User: What is the target, and where does the binder sit?

Advisor: It is a Gnk2-homologous domain of Arabidopsis thaliana cysteine-rich receptor-like protein kinase 22. The site spans strands rich in aromatic and other nonpolar residues, plus neighbouring loops.

User: The target sequence is: QTCIENRKYFTPNGTYDSNRRLILSSLPNNTASQDGFYYGSIGEEQDRVYALGMCIPRSTPSDCFNCIKGAAGWLIQDCVNQTDAYYWALDPTLCLVRYSNISF

The starting design, a 73-residue helical minibinder, is: MSEALRKLLAKAESLSDESASPEAKSFLKDLARNPRIPTEERFFAAMLLAIFGDEEDVEEILEIFKELKDEED

In silico complex, binder last:
């Protein structure tokens, strides 16, 4: 996992952080329900958060949900103010979560 | 995870503050679309594209994902 350091930082508990937490909390359902691939955004201008969830195609919806949920939780815990970060996990399946303030 | 992918991951992480070079992205796309390598390694290449690519790459990453999903079926 990596919190990308050479980018802008957000104010913890500010609007970007709220949007980040909101889109990451919805990502497990959104990724699992969309065949293991989801890209979307919420917010506007400097508070807009883009997020991606990917699960290896052999994943069941339940494994994908749990993998994305865990990865998003690690990002919230480890990346306290970075506007761009990613985490990939191997348990229970292979998955990736990324969020960014820049469309990617 | 194969040693080849671990070497690729280590190189990609050394560039984590910048976008991957066009050559590195082309290599990752070739890996992700190569049906002769295991699906796990192909998916990992697609994940690296999602980490180090830019807005132009998202549509191609989706195409690669659909190819992997079709082959799993």
């Amino acid at each position: 996992q990596t919190c990308i350091e050479n980018r802008k930082y957000f104010t913890p508990n500010g609007t970007y952080d709220s949007n980040r937490r909101l889109i990451l909390s919805s990502l497990p359902n959104n990724t699992a329900s969309q065949d293991g691939f989801y890209y979307g955004s919420i917010g506007e201008e400097q508070d807009r958060v883009y997020a991606l969830g990917m699960c290896i195609p052999r994943s069941t919806p339940s494994d994908c949900f749990n993998c994305i949920k865990g990865a998003a939780g690690w990002l919230i815990q480890d990346c306290v103010n970075q506007t761009d970060a990613y985490y990939w996990a191997l348990d229970p399946t292979l998955c990736l979560v990324r969020y960014s303030n820049i469309s990617f | 995870m194969s040693e080849a992918l671990r070497k690729l991951l280590a190189k990609a992480e050394s560039l984590s503050d910048e976008s991957a070079s066009p050559e590195a992205k082309s290599f990752l796309k070739d890996l992700a679309r190569n049906p002769r390598i295991p699906t796990e390694e192909r998916f990992f290449a697609a994940m690296l594209l999602a980490i180090f690519g830019d807005e132009e790459d998202v549509e191609e990453i989706l195409e690669i994902f659909k190819e992997l999903k079709d082959e799993e079926d």

How are its variants judged?

Advisor: Each is compared with the template, the best design so far. All structures and binding outcomes here are computed, not measured.

User: Binder Met47 rests on target Trp88, Leu94 and Leu96, and Glu72 on target Pro57 and Arg58. Asp54 and Leu68 graze target Phe104 and Pro57, respectively. Would you keep or drop a variant with M47N, D54N, L68E and E72Q?

Advisor: Drop it; predicted binding suffers badly, and no reliable pose emerges. Polar asparagine probably suits Met47's greasy patch poorly, though any of the swaps could contribute.

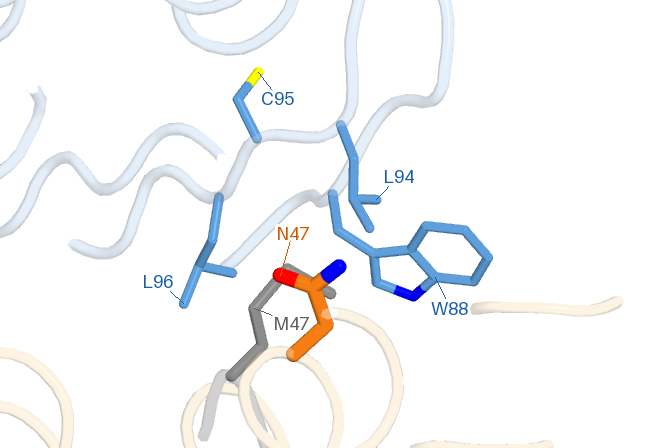
M47N overlaid on the template's pose (old side chain gray, new orange), with target Trp88, Leu94 and Leu96 in blue. Dashes in these pictures mark polar contacts in a single prediction; the discussion ignores those that don't recur across predictions.

User: Binder Phe52, Asp54 and Leu68 skim target Tyr86, Phe104 and Pro57, respectively. If F52L, D54E and L68K were the only differences, would binding remain the same?

Advisor: No, it is predicted to decrease. Glu54 gains a salt bridge to target Arg7, but the binder's fourth helix loses some packing against target Asp35, Met54 and Pro57, which may outweigh the gains.

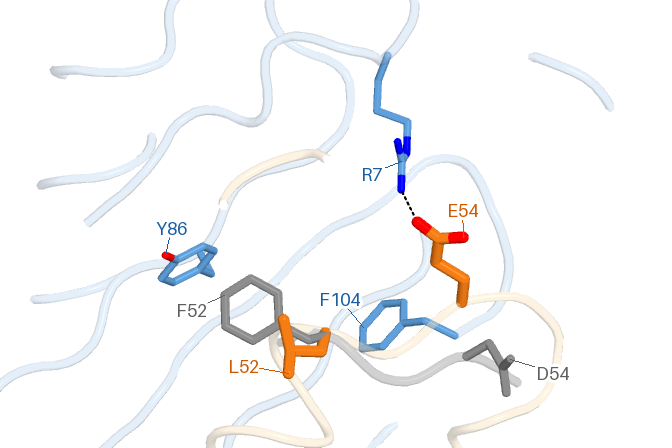
D54E and F52L with target Arg7, Tyr86 and Phe104.

User: Binder Phe44 contacts target Trp88, Ala50's backbone hydrogen-bonds to target Arg98, and Phe65 covers target Asp35, Gly36, Phe37 and Pro57. Do F44R, A50E and F65Y compromise recognition?

Advisor: Yes, severely in the prediction, leaving no dependable pose. Glutamate might crowd the close approach to target Arg98, but its effect isn't isolated.

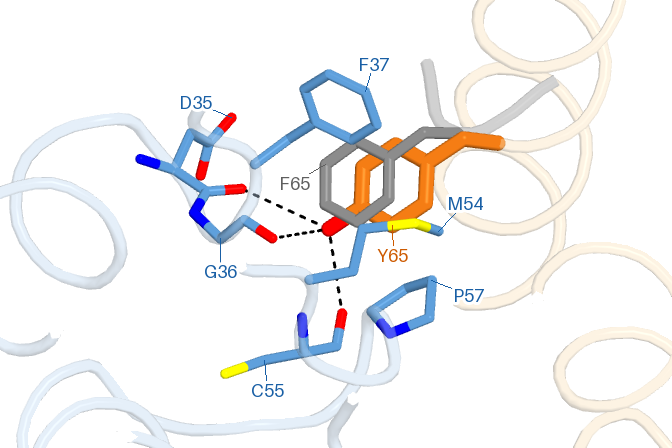
F65Y with target Asp35, Gly36, Phe37 and Pro57.

User: Binder loop residue Gly53 hardly reaches target Arg98. Does G53A weaken or strengthen binding?

Advisor: It strengthens predicted binding and enters the template. Ala53's backbone hydrogen-bonds to target Arg98, and the residue nestles against target Phe104. The methyl group probably adds packing while steadying the loop.

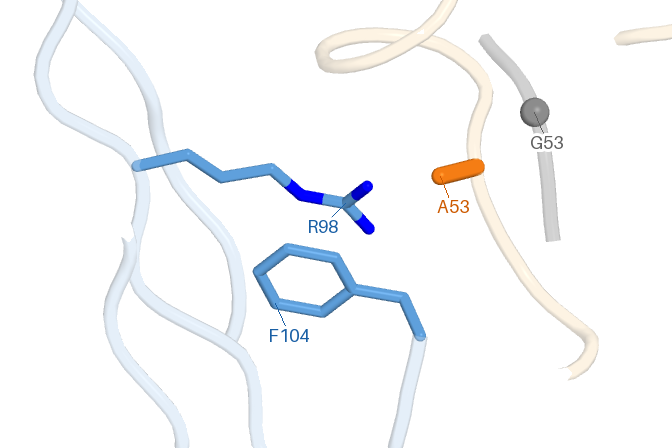
G53A with target Arg98 and Phe104.

User: Binder Asp17 hydrogen-bonds to target Asn6, and Phe43 lies against target Met54, Cys55, Ile56, Pro57 and Leu94. Would you keep D17G and F43Y, together with A53M at that new alanine?

Advisor: Drop them; modelled binding falls sharply, with no trustworthy pose. An added hydroxyl at 43 or a longer side chain at 53 may not fit.

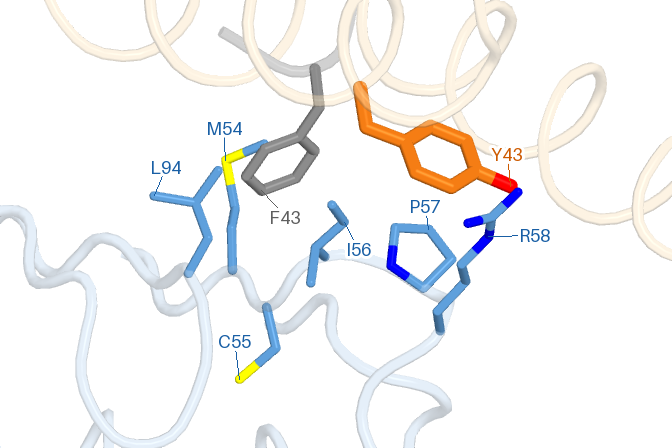
F43Y with target Met54, Ile56, Pro57 and Leu94.

User: Besides Phe43 in that patch, binder Ile61 meets target Phe37 and Met54, Phe44 brushes target Trp88 and Leu94, and Leu68 grazes target Pro57. With F43E, F44H, I61E and L68K, would binding stay the same?

Advisor: No, it is expected to decrease greatly. The binder cannot be placed with confidence, plausibly because burying glutamates against nonpolar surface is costly.

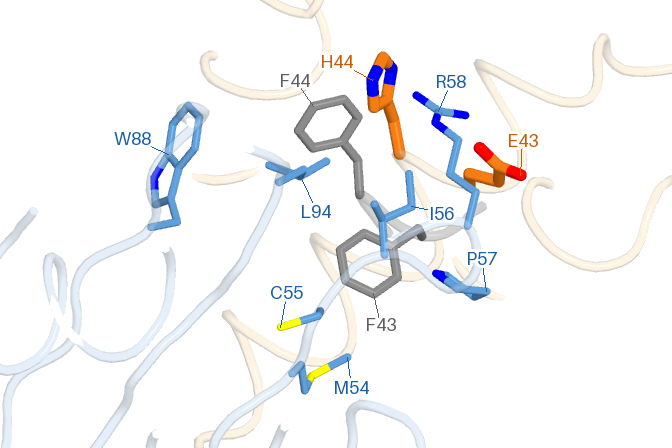
F43E and F44H overlaid on the template's pose, with target Met54, Pro57, Trp88 and Leu94.

User: Binder Glu13 skims target Gln1, Tyr86 and Trp88, Asp17 bonds to target Asn6, and Asp54 brushes target Ser103 and Phe104. Do E13D, D17G and D54E compromise recognition?

Advisor: No, predicted recognition improves, and all three join the template. Asp13 has no stable contact, while Gly17 and Glu54 touch the target only lightly, so the contacts don't explain the gain.

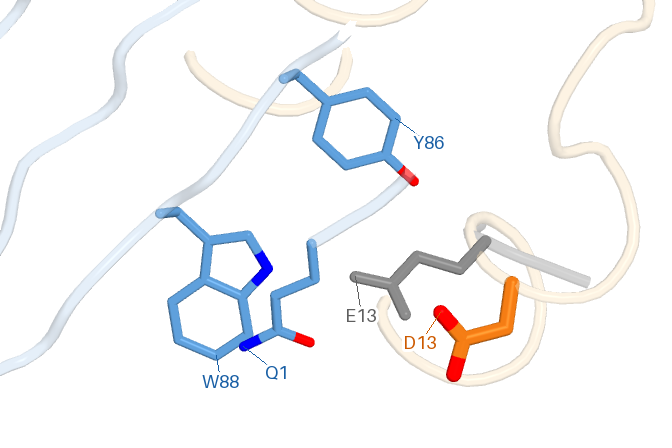
E13D with target Gln1, Tyr86 and Trp88.

User: Binder Ala50 bonds to target Arg98, Glu54 grazes target Ser103 and Phe104, and Phe65 sits by target Phe37 and Pro57. Do A50L, E54K and F65N weaken or strengthen binding?

Advisor: They greatly weaken computed binding, and the pose is uncertain. Crowding at 50 and losing the ring at 65 are both plausible causes.

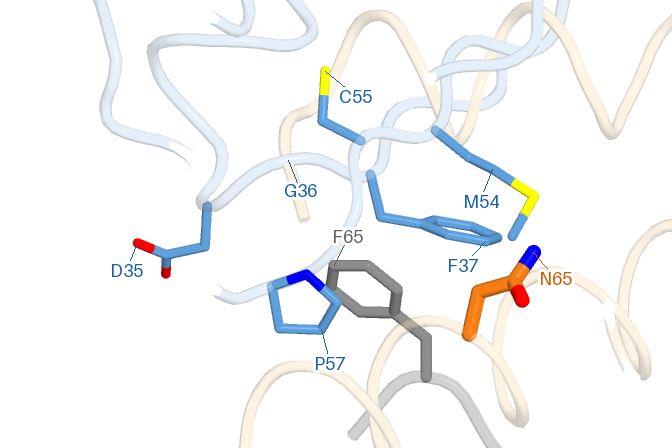
F65N overlaid on the template's pose, with target Asp35, Phe37 and Pro57.

User: Binder Val58 contacts target Phe37, Tyr39 and Phe104. Phe43 and Lys69 lean on target Pro57 and nearby residues, while Leu68 just reaches that proline. Would you keep F43L, V58W, L68I and K69R?

Advisor: Drop them; predicted binding suffers heavily, without a credible pose. Tryptophan may be too bulky at 58, and leucine may underfill Phe43's place.

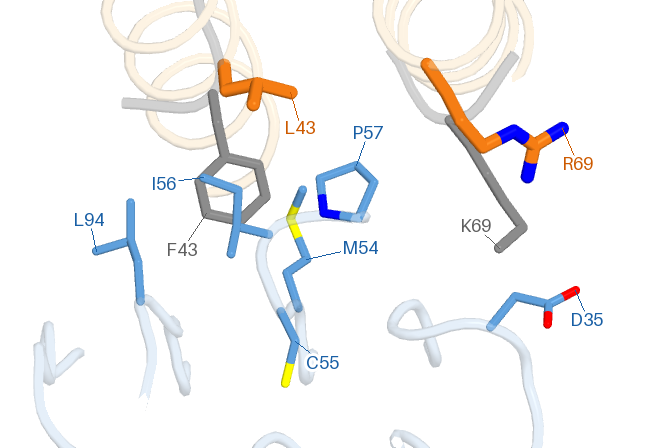
F43L and K69R with target Asp35, Met54, Pro57 and Leu94.

User: Binder Ser16 lightly touches target Thr2. If S16A were the only difference, would binding remain the same?

Advisor: Yes, roughly, in the prediction, so the template stands. Ala16 settles against target Thr2 and Tyr86, but binder Ile51 loses its hydrogen bond to target Arg98. Gains and losses may cancel.

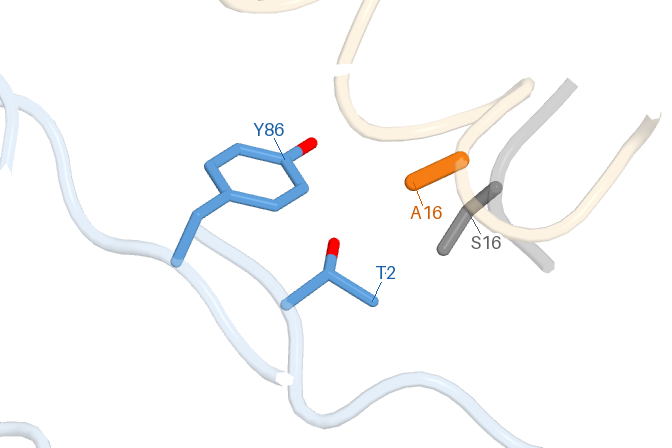
S16A with target Thr2 and Tyr86.

User: Binder Ala50 and Val58 make backbone hydrogen bonds to target Arg98 and Phe104, respectively, and Glu54 skims target Ser103 and Phe104. Do A50W, E54L and V58F compromise recognition?

Advisor: Yes, modelled recognition is far poorer, with no convincing pose. Large rings could prevent the close approach those bonds require.

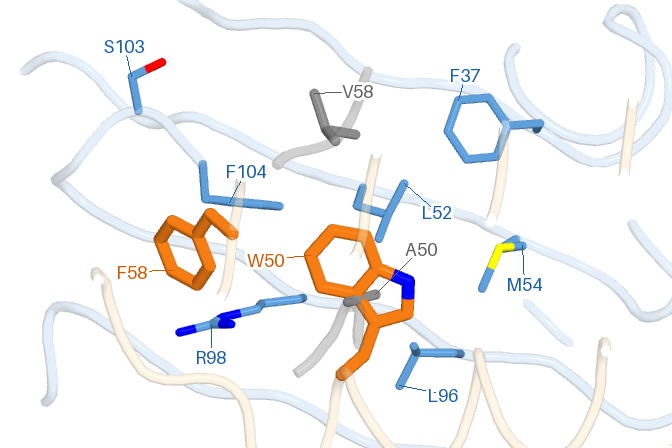
A50W and V58F with target Phe37, Leu96, Arg98 and Phe104.

User: Binder Ser16 and Leu68 still graze target Thr2 and Pro57, respectively, and Phe65 covers target Asp35 through Phe37, plus Pro57. Do S16A, F65Y and L68I weaken or strengthen binding?

Advisor: They strengthen predicted binding, giving a new template. Tyr65 retains most ring contacts and hydrogen-bonds to the target backbone at Asp35, Gly36 and Cys55. Ile68 presses on target Pro57, and Ala16 on target Thr2 and Tyr86. Since S16A alone is neutral, the other swaps probably matter more. The earlier loss involving F65Y may therefore reflect its companion swaps.

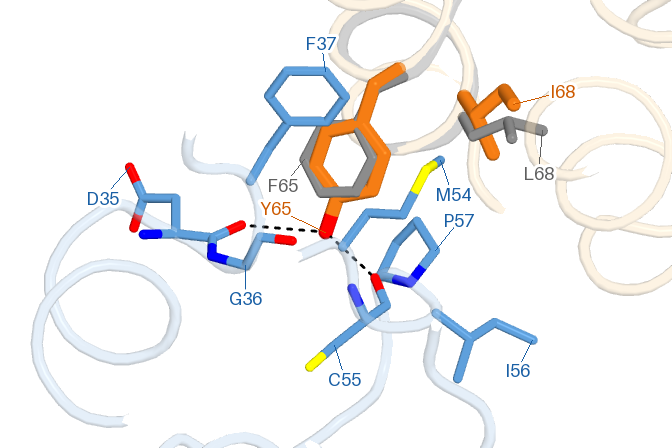
F65Y and L68I with target Asp35, Gly36, Cys55 and Pro57.

User: Binder Asp57 shares a backbone-to-backbone hydrogen bond with target Phe104. Would you keep D57H?

Advisor: Drop it; computed binding suffers. His57 only brushes target Phe104, and binder Gly17 loses a backbone bond to target Arg7. Aspartate may help position the start of the fourth helix.

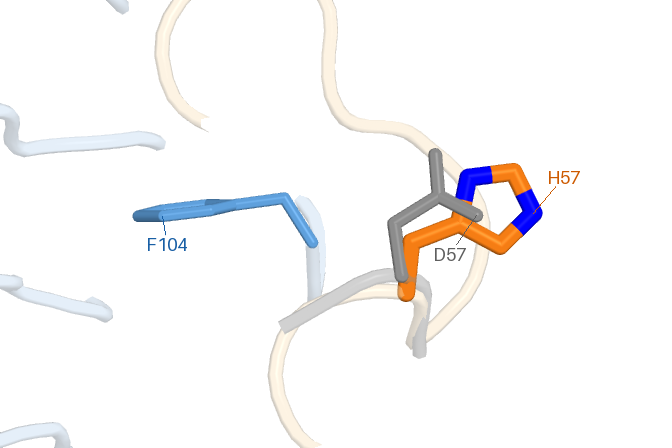
D57H with target Phe104.

User: Binder Phe44 now rests on target Leu94, Val58 on target Phe37, Tyr39 and Phe104, and Lys69 on target Asp35 and Pro57. Leu48 has no lasting contact. With F44G, L48I, V58I and K69Y, would binding stay the same?

Advisor: No, it is predicted to increase, and all four carry forward. Ile58 additionally reaches target Leu52, while Tyr69 adds packing and a backbone hydrogen bond with target Arg58. Gly44 and Ile48 lack stable target contacts, so fuller packing at 58 and 69 seems the likeliest reason.

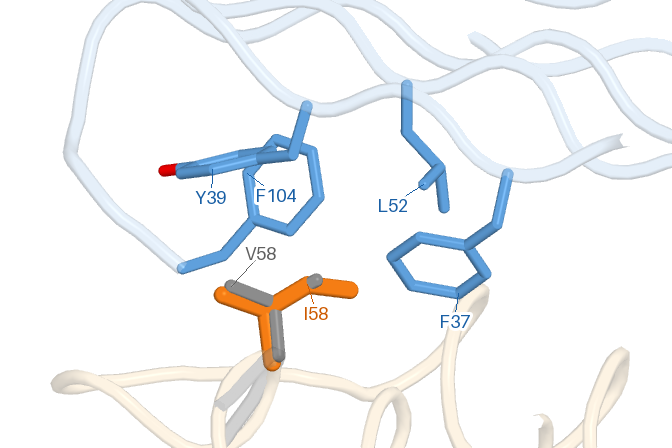
V58I with target Phe37, Tyr39, Leu52 and Phe104.

User: Binder Glu72 lies against target Arg58. Does E72L compromise recognition?

Advisor: No, predicted recognition is essentially unaffected, and the template stays. Leu72 contacts target Pro57 and Arg58, and binder Asp73 forms a salt bridge with that arginine. The tail may be too mobile for these additions to matter.

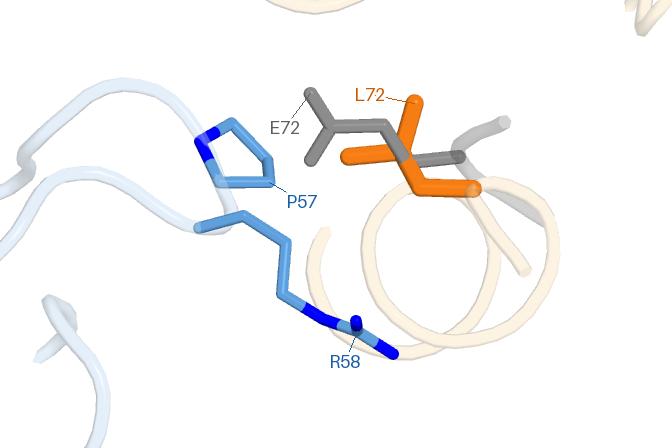
E72L with target Pro57 and Arg58.

User: In the current template, binder Asp13 hydrogen-bonds to target Tyr86, Trp88 and the Gln1 backbone, and also leans on that tyrosine. Does D13S weaken or strengthen binding?

Advisor: It weakens modelled binding. Ser13 retains only the bond to target Tyr86, suggesting that a short hydroxyl side chain cannot bridge the partners a carboxylate can.

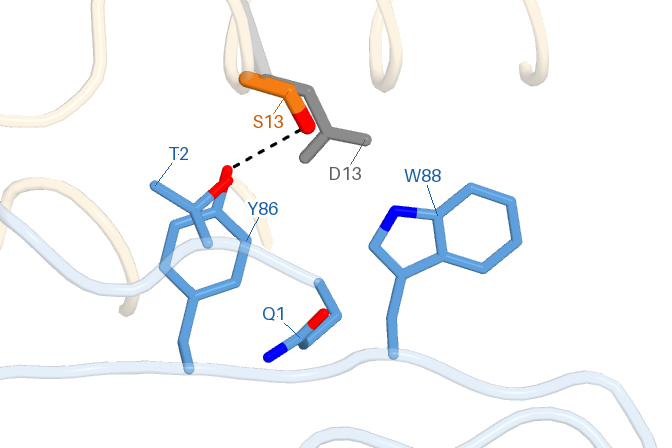
D13S with target Gln1, Tyr86 and Trp88.

User: Binder Met47 covers target Trp88, Leu94 and Leu96, Ala53 engages target Arg98 and Phe104, and Glu56 skims target Ser103 and Phe104. Would you keep M47T, A53I and E56Q?

Advisor: Drop them; predicted binding suffers. Thr47 gains target Met54 and a hydrogen bond to target Trp88 but loses target Leu94. Ile53 trades its partners for target Arg7, Gln56 stays peripheral, and binder Ile58 loses its backbone bond to target Phe104. Bulk at 53 may displace the loop.

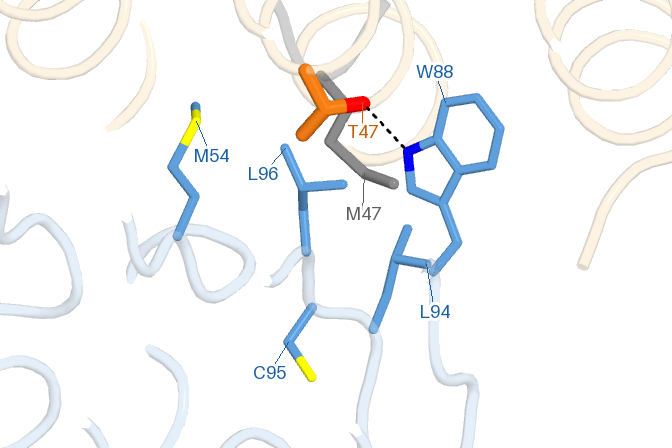
M47T with target Met54, Trp88, Leu94 and Leu96.

User: Which design is best overall?

Advisor: The one carrying E13D, S16A, D17G, F44G, L48I, G53A, D54E, V58I, F65Y, L68I and K69Y. It has a confidently modelled interface and is predicted to bind far better than the start.

Its sequence is: MSEALRKLLAKADSLAGESASPEAKSFLKDLARNPRIPTEERFGAAMILAIFAEEEDIEEILEIYKEIYDEED

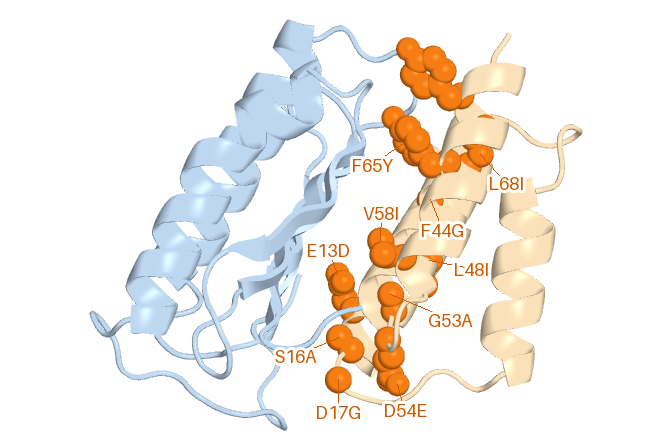
The final complex, target pale blue and binder pale orange, with side chains that differ from the start as orange spheres.

User: What does this target want from a binder?

Advisor: The predictions favor a nonpolar core: binder Phe43 against target Met54 through Pro57, Met47 and Ile51 across target Tyr86, Trp88 and Leu96, and Ile58, Ile61 and Leu62 around target Phe37. Binder Ile68 and Tyr69 extend that packing over target Pro57, while a ring at 44 appears dispensable.

Around the core, they favor hydrogen bonds: binder Tyr65 to the target backbone, Asp13 to target Tyr86 and Trp88, small Ala50 and Ala53 through their backbones to target Arg98, and Asp57's backbone to target Phe104.

They disfavor serine at binder position 13 and histidine at 57. More tentatively, since these swaps come in groups, they argue against replacing Phe43, polar residues at 47 or 61, anything larger than alanine at 50 or 53, aromatics at 58, and losing the ring at 65.